User: The target is the DUF1947 domain-containing protein from Staphylothermus marinus.

Target sequence: MINTVMLITSIEYFGDVVLTRRYTLSKRDRKELLESLRMRFPNLEISKDSVIEILHIDKSLEVIIIDRVPALIRRDNEWLPHLKFLLKHGIKGFPWVAVDKGAVKPILNGADVMAPGVKAIGGSFRENDIVIVVDNEFFKPIMVGRALVDSEKMKSISRGKVIENIHVLNDDLWNIV

Starting binder: MSEEKKEYKILKKEYEKQREMYDEAFKVVDSPEEYEKLLDLHELFKELYGEEFEKLHKKFANE

Folding the sequences together gives this model.
């Protein structure tokens, strides 16, 4: 009963005030989480000494915090990486799409990626996979997106929406501590 | 070593130093505005030195 220290706070999320819970995982729950993450993200390395916390926001939204950095988001039984983690630790192990300089500002304001904005594709992905959208100069993450076509089709498509914007700097997921 | 190759080595070293600085800056970016500022600063750097560097890089990069 007293083995978990829980922080309860209120935050604003999509215009609503939500009561959140944040606590360090027990040894057993940590082990179970790491096994699950290894299955989903086999290239994600987490030190056995890392402190892992969970932030529960609502029934369908959790954030995994590793060494005080938001690292992974579980939303509606889907995992996506958090941009703060990707910026700090890089995008190795994730498929990515580099966009033209002119697309960066619209995407940072929440726009989807259109086919003409695509300049390079790294890795392989299928429709509905999570992909990391990066700038074409430093290959730093701008946003986490959902591919609307697979990687081979994206190489040949010349117009239309190709990546849906899911998570971008300064969005509600970014502003979760 | 030719004068042009010496210039290339100097510019290449400066580009590498700038890229390392940007890599560290991106780790701590905290807003869309900071992100855009980093890209804009790099565009200014490329505007000042980019044409000459690209010319020399094409000539010497595979040597």
């Amino acid at each position: 009963m007293i083995n978990t220290v829980m922080l309860i706070t209120s935050i604003e999320y999509f215009g609503d005030v939500v009561l959140t819970r944040r606590y360090t995982l027990s040894k057993r729950d940590r082990k179970e989480l790491l096994e699950s993450l290894r299955m989903r993200f086999p290239n994600l390395e987490i030190s056995k000494d890392s402190v892992i916390e969970i932030l529960h926001i609502d029934k369908s939204l959790e954030v995994i915090i590793i060494d005080r950095v938001p690292a992974l988001i579980r939303r509606d039984n889907e995992w996506l990486p958090h941009l703060k983690f990707l910026l700090k630790h890089g995008i190795k192990g994730f498929p990515w799409v580099a966009v033209d300089k002119g697309a960066v500002k619209p995407i940072l304001n929440g726009a989807d990626v259109m086919a003409p904005g695509v300049k390079a594709i790294g890795g392989s992905f299928r429709e509905n996979d999570i992909v990391i959208v990066v700038d074409n100069e430093f290959f730093k993450p701008i946003m986490v997106g959902r591919a609307l076509v697979d990687s081979e089709k994206m190489k040949s498509i010349s117009r239309g929406k190709v990546i849906e914007n899911i998570h971008v700097l300064n969005d509600d997921l970014w502003n979760i501590v | 070593m030719s004068e042009e190759k010496k210039e290339y080595k100097i510019l290449k070293k400066e580009y590498e130093k700038q890229r390392e600085m940007y890599d560290e800056a991106f780790k701590v970016v905290d807003s869309p505005e900071e992100y855009e500022k980093l890209l804009d600063l790099h565009e200014l750097f490329k505007e000042l030195y980019g044409e000459e560097f690209e010319k020399l890089h094409k000539k010497f990069a595979n040597e």

Reply: Every structure and outcome here comes from computation, not an assay.

User: Binder Asp23 forms a salt bridge with target Lys140. Binder Tyr35 rests against target Val104, Leu108 and Ile142, hydrogen-bonding to Asp135 and nearby backbone. Do Asp23Ser and Tyr35Phe weaken or strengthen the grip?

Reply: They are predicted to weaken it. Ser23 hydrogen-bonds to target Lys140, while Phe35 keeps the packing but loses the hydroxyl's bonds. Weaker polar pairing may be responsible, though neither mutation is isolated.

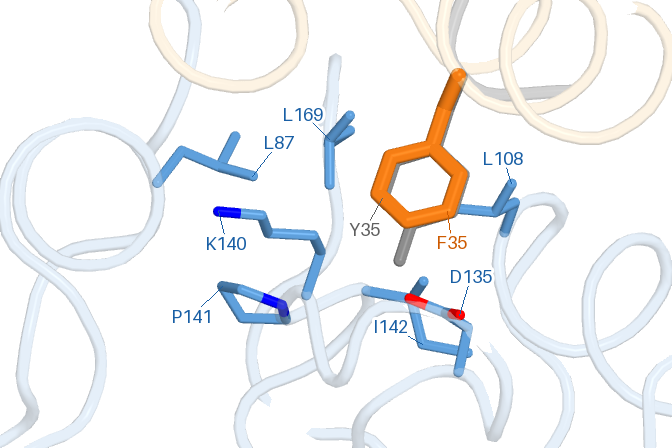
Tyr35Phe near target Leu108, Asp135 and Ile142, with the old side chain gray, the new orange and the target blue. Dashes in these pictures mark polar contacts in a single prediction; the text counts only contacts that most of the models share.

User: In the binder's second helix, Glu36 touches target Lys105 and Leu108, and Glu43 touches target Lys101 near the like-charged Glu137. Do Glu36Met and Glu43Asp reduce the hold?

Reply: No, the predicted hold becomes firmer, making this the parent sequence. Met36 also reaches target Val104, and Asp43 forms a salt bridge with Lys101. Extra nonpolar packing and better charge pairing could both contribute.

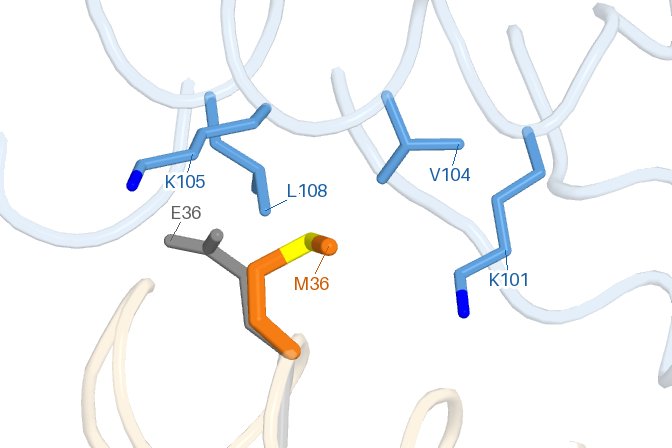
Glu36Met beside target Val104, Lys105 and Leu108.

User: Tyr35 and Met36 both contact target Val104 and Leu108. Does the Tyr35Leu, Met36Asp variant outperform the parent sequence?

Reply: No, it is predicted to underperform badly. Neither replacement reaches target Val104, position 35 loses its hydrogen bonds, and binder Arg19 loses its contacts. A smaller side chain and an added charge probably suit this nonpolar patch poorly.

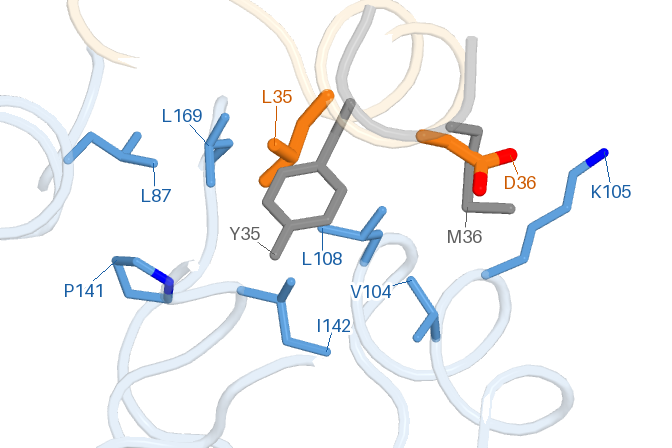
Tyr35Leu and Met36Asp near target Val104, Leu108 and Ile142.

User: Binder Phe26, Leu39 and His42 surround target Phe138, and Ser31, in the binder's loop, grazes target Leu169. Suppose Phe26Val, Ser31Phe, Leu39Val and His42Lys are introduced. What happens?

Reply: Predicted binding weakens sharply, with no reliable placement on the target. The smaller valines may leave target Phe138 poorly covered, but any of the four could matter.

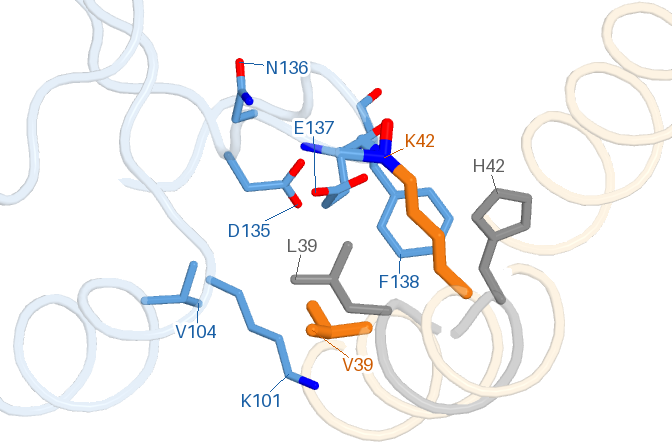
Leu39Val and His42Lys near target Glu137 and Phe138.

User: Binder Tyr15 has no lasting target contact, while Tyr35 both packs and hydrogen-bonds. Do Tyr15Phe and Tyr35Phe weaken or strengthen the grip?

Reply: Neither: the modelled grip is essentially unchanged, so the parent sequence stays. Phe15 remains uninvolved, and Phe35 retains most of the packing, suggesting the ring matters more than the hydroxyl.

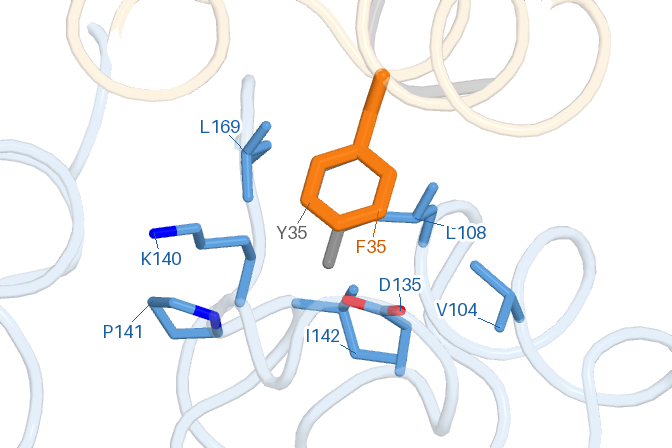
Tyr35Phe among target Val104, Leu108 and Ile142.

User: In the binder's first helix, Arg19 pairs with target Glu137 and touches Phe138, while Asp23 pairs with target Lys140. Do Arg19Phe and Asp23Ser reduce the hold?

Reply: No, the computed hold is about the same. Both new residues touch target Phe138, and Ser23 hydrogen-bonds to Lys140, perhaps offsetting the lost salt bridges.

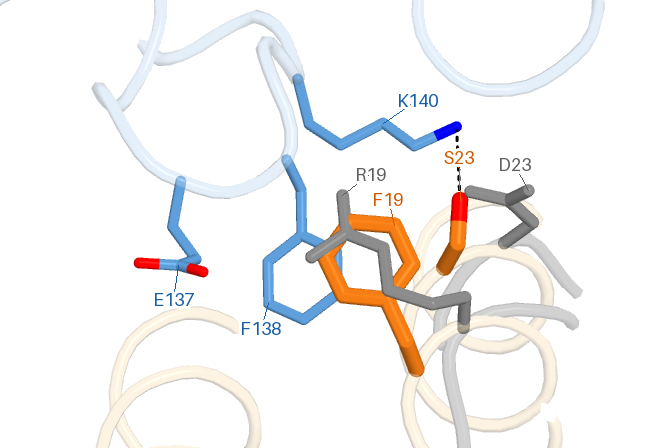
Arg19Phe and Asp23Ser beside target Glu137, Phe138 and Lys140.

User: Binder Lys27 lies against target Lys88, and Asp43 pairs with target Lys101. Does the Lys27Tyr, Asp43Pro variant outperform the parent sequence?

Reply: No, it is predicted to fall far short, without a dependable binding position. Proline removes the charge and may disrupt the second helix, though Tyr27 could also contribute.

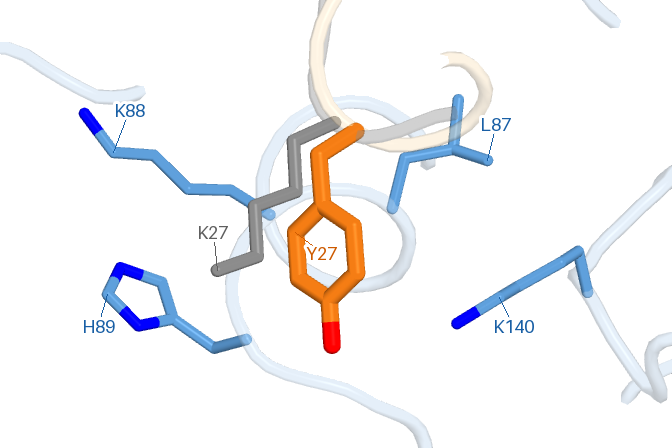
Lys27Tyr near target Leu87 and Lys88, overlaid on the parent's pose.

User: Binder Leu39 touches target Val104 and Phe138, Asp40 and Asp43 pair with target Lys101, and Lys46 pairs with target Glu137. What if Leu39Tyr, Asp40Trp, Asp43Glu and Lys46Ala are introduced?

Reply: Binding is expected to weaken. Tyr39 misses target Val104, Trp40 finds no stable partner, and Ala46 only brushes Phe138. Glu43 keeps its salt bridge but nears target Glu137. Losing the charge pairs at binder positions 40, 46 and, indirectly, 19 probably hurts.

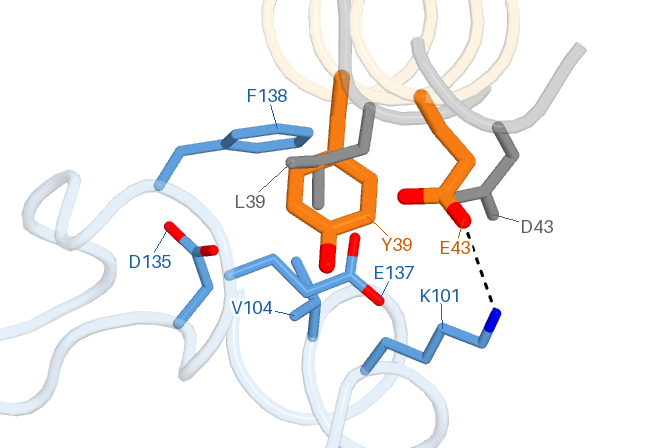
Leu39Tyr and Asp43Glu near target Lys101, Glu137 and Phe138.

User: Binder Phe26 and Leu39 flank target Phe138, Lys27 meets target Lys88, and Tyr35 covers target Ile142. Do Phe26Met, Lys27Phe, Tyr35Trp and Leu39Gln weaken or strengthen the grip?

Reply: They weaken the predicted grip greatly, leaving the complex uncertain. Tryptophan may crowd its site and glutamine may be too polar, but the causes cannot be separated.

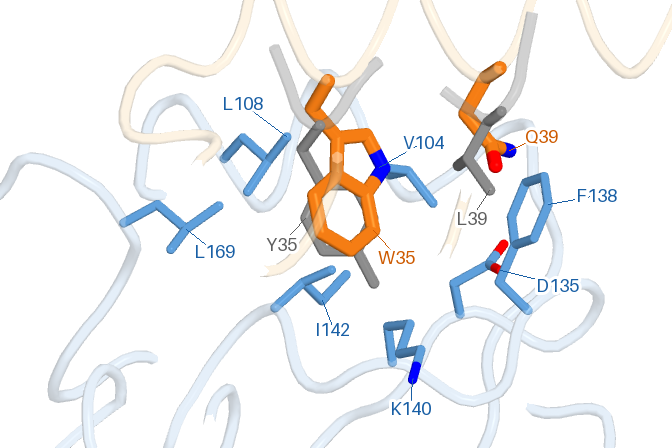
Tyr35Trp and Leu39Gln near target Val104, Phe138 and Ile142.

User: Binder Arg19 and His42 hydrogen-bond to target Glu137, Asp23 pairs with target Lys140, and Val28 has no regular contact. Do Arg19Phe, Asp23Ser, Val28Tyr and His42Phe reduce the hold?

Reply: No, the predicted hold is firmer, and this becomes the parent sequence. Phe19, Ser23 and Phe42 all touch target Phe138, while Tyr28 stays uninvolved. The first two mutations made little difference earlier, pointing to Val28Tyr or His42Phe. Aromatic packing by Phe42 is the likelier explanation.

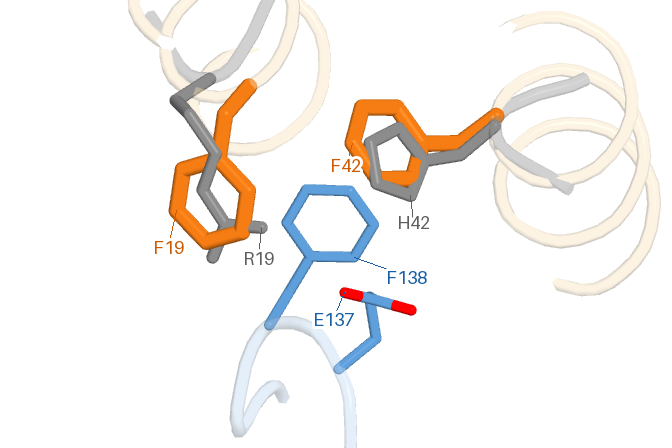
His42Phe and Arg19Phe beside target Glu137 and Phe138.

User: Binder Ala25 makes no consistent contact, and Lys27 touches target Lys88. Does the Ala25Val, Lys27Ile variant outperform the parent sequence?

Reply: No, it is predicted to do far worse, with no trustworthy docking arrangement. The contacts don't explain this, though two beta-branched residues might destabilize the first helix.

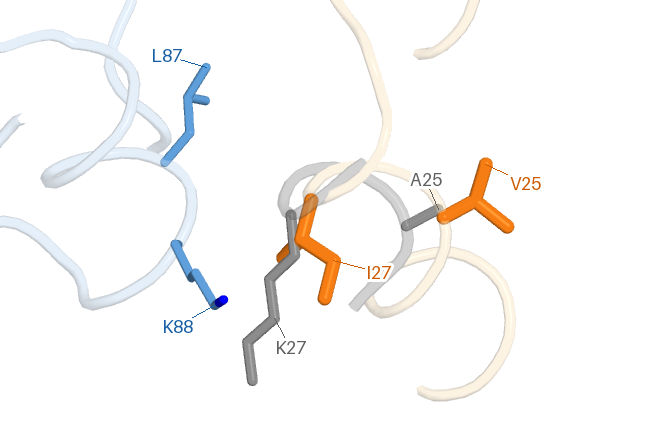
Lys27Ile and Ala25Val with target Leu87 and Lys88, overlaid on the parent's pose.

User: Binder Tyr35 still hydrogen-bonds to target Asp135, and Glu54 has no persistent contact. Suppose Tyr35Phe and Glu54Ile are introduced. What happens?

Reply: Little changes in predicted binding. Ile54 stays off the interface, and Phe35 still covers target Val104, Leu108 and Ile142, which apparently suffices.

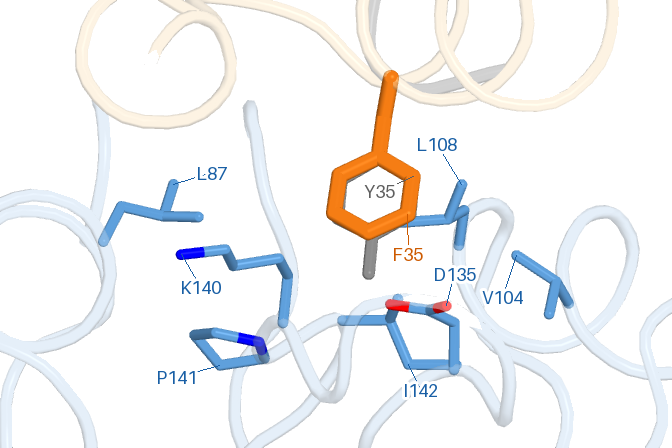
Tyr35Phe near target Val104, Asp135 and Ile142.

User: Binder Asp30, in the loop, grazes target Trp174, and Phe42 rests on target Glu137 and Phe138. Do Asp30Thr and Phe42Leu weaken or strengthen the grip?

Reply: They weaken the modelled grip substantially. Thr30 packs against target Trp174, Leu42 keeps the same partners, and binder Ser23 loses its hydrogen bond to target Lys140. These shifts hardly explain so large a drop; the missing ring or an altered loop might.

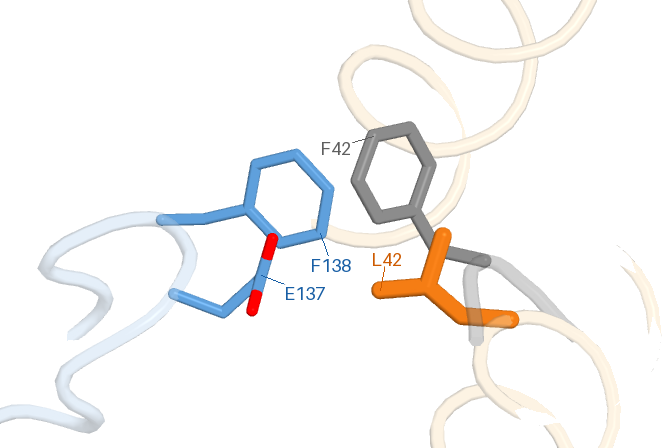
Phe42Leu beside target Glu137 and Phe138.

User: Binder Asp30 skims target Trp174, Tyr35 covers target Ile142, Phe42 meets target Glu137 and Phe138, and Leu44 has no stable contact. Do Asp30Glu, Tyr35Phe, Phe42Asp and Leu44Ala reduce the hold?

Reply: Yes, the predicted hold drops steeply, and no convincing complex emerges. Asp42 is a plausible cause, replacing a ring with negative charge beside target Glu137, but it is not isolated.

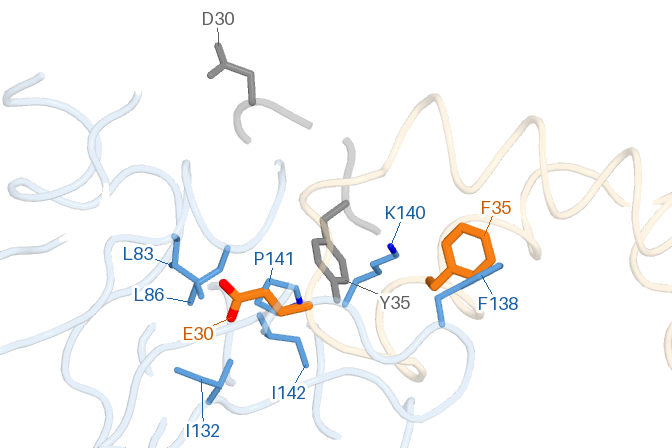
Tyr35Phe and Asp30Glu with target Phe138, Lys140 and Ile142, overlaid on the parent's pose.

User: Binder Ser23 and Tyr35 hydrogen-bond to target Lys140, Asp30 brushes target Trp174, and Ala61 is uninvolved. Does the Ser23Asp, Asp30Glu, Tyr35Phe, Ala61Gly variant outperform the parent sequence?

Reply: No, they are predicted to perform alike. Asp23 restores the salt bridge with target Lys140, Phe35 keeps most packing, Glu30 stays peripheral and Gly61 makes no lasting contact. Position 23 seems to accept either polar residue.

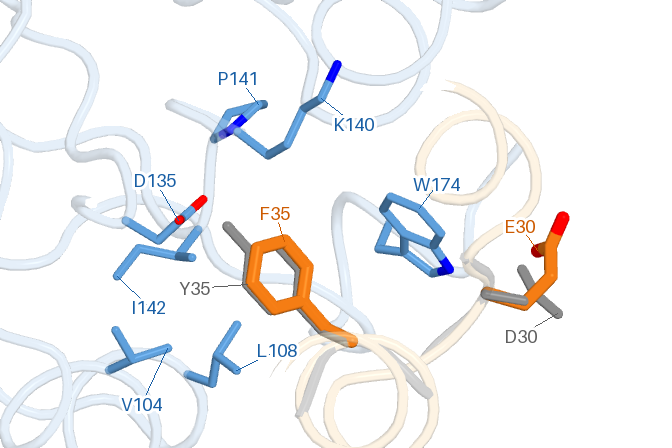
Tyr35Phe and Asp30Glu with target Lys140, Ile142 and Trp174.

User: Suppose only Asp30Glu, near target Trp174, and Tyr35Phe, against target Ile142, are introduced. What happens?

Reply: Predicted binding hardly changes. Glu30 still only grazes target Trp174, and Phe35 preserves the packing without hydrogen bonds. This suggests the earlier steep drop involves Phe42Asp or Leu44Ala.

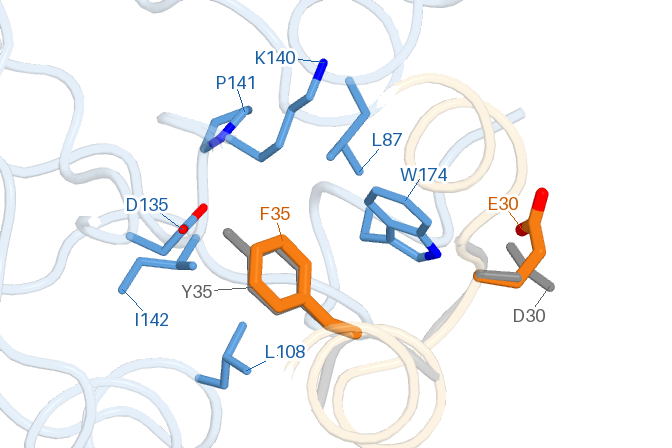
Tyr35Phe and Asp30Glu with target Leu108, Ile142 and Trp174.

User: Binder Pro32 touches target Leu108, Leu169 and Asn170, and Leu39 touches target Val104, Asp135 and Phe138. Do Pro32Lys and Leu39Phe weaken or strengthen the grip?

Reply: They weaken the predicted grip. Lys32 hydrogen-bonds to target Asn109 and Asn170 but leaves Leu169. Phe39 and binder Met36 lose target Val104, and binder Asp40 loses its salt bridge. The bulkier ring may displace the helix, though Lys32 could too.

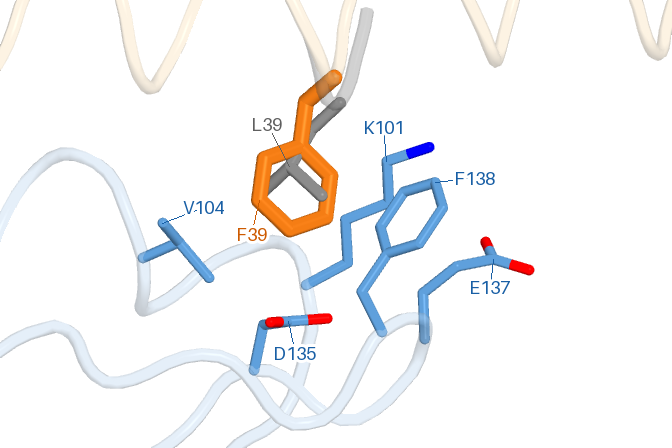
Leu39Phe near target Lys101, Val104 and Phe138.

User: Which design is best overall?

Reply: The one carrying Arg19Phe, Asp23Ser, Val28Tyr, Glu36Met, His42Phe and Glu43Asp, which is predicted to bind far better than the starting binder.

Final binder: MSEEKKEYKILKKEYEKQFEMYSEAFKYVDSPEEYMKLLDLFDLFKELYGEEFEKLHKKFANE

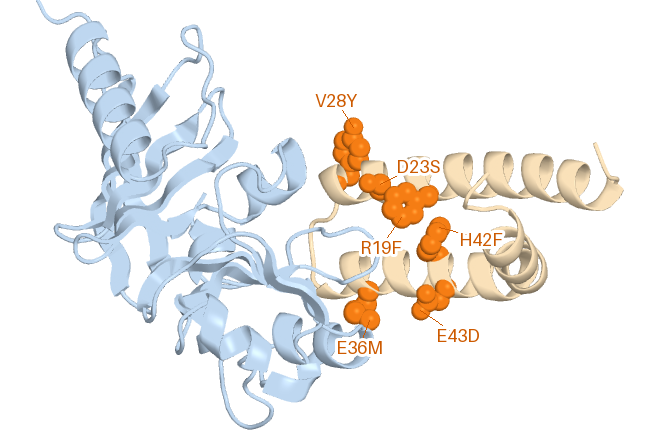
The final complex, with the target pale blue, the binder pale orange and side chains differing from the start as orange spheres.

User: What does this target want from a binder?

Reply: The predictions favor covering two nonpolar areas. Target Phe138 is surrounded by binder Phe19, Tyr22, Phe26, Leu39 and Phe42, although arginine also serves at 19. The target surface around Val104, Leu108 and Ile142 suits Pro32, Met36 and a six-membered ring at 35, whose hydroxyl is usually dispensable.

At the edges, they favor acidic binder residues at 40 and 43 for target Lys101, Lys46 for target Glu137, and serine or aspartate at 23 for target Lys140.

They disfavor variants that replace binder Phe26, Lys27 or Leu39, put leucine or tryptophan at 35, aspartate at 36, leucine or a charged residue at 42, or proline at 43. These mutations all come with others, so each warning is an inference.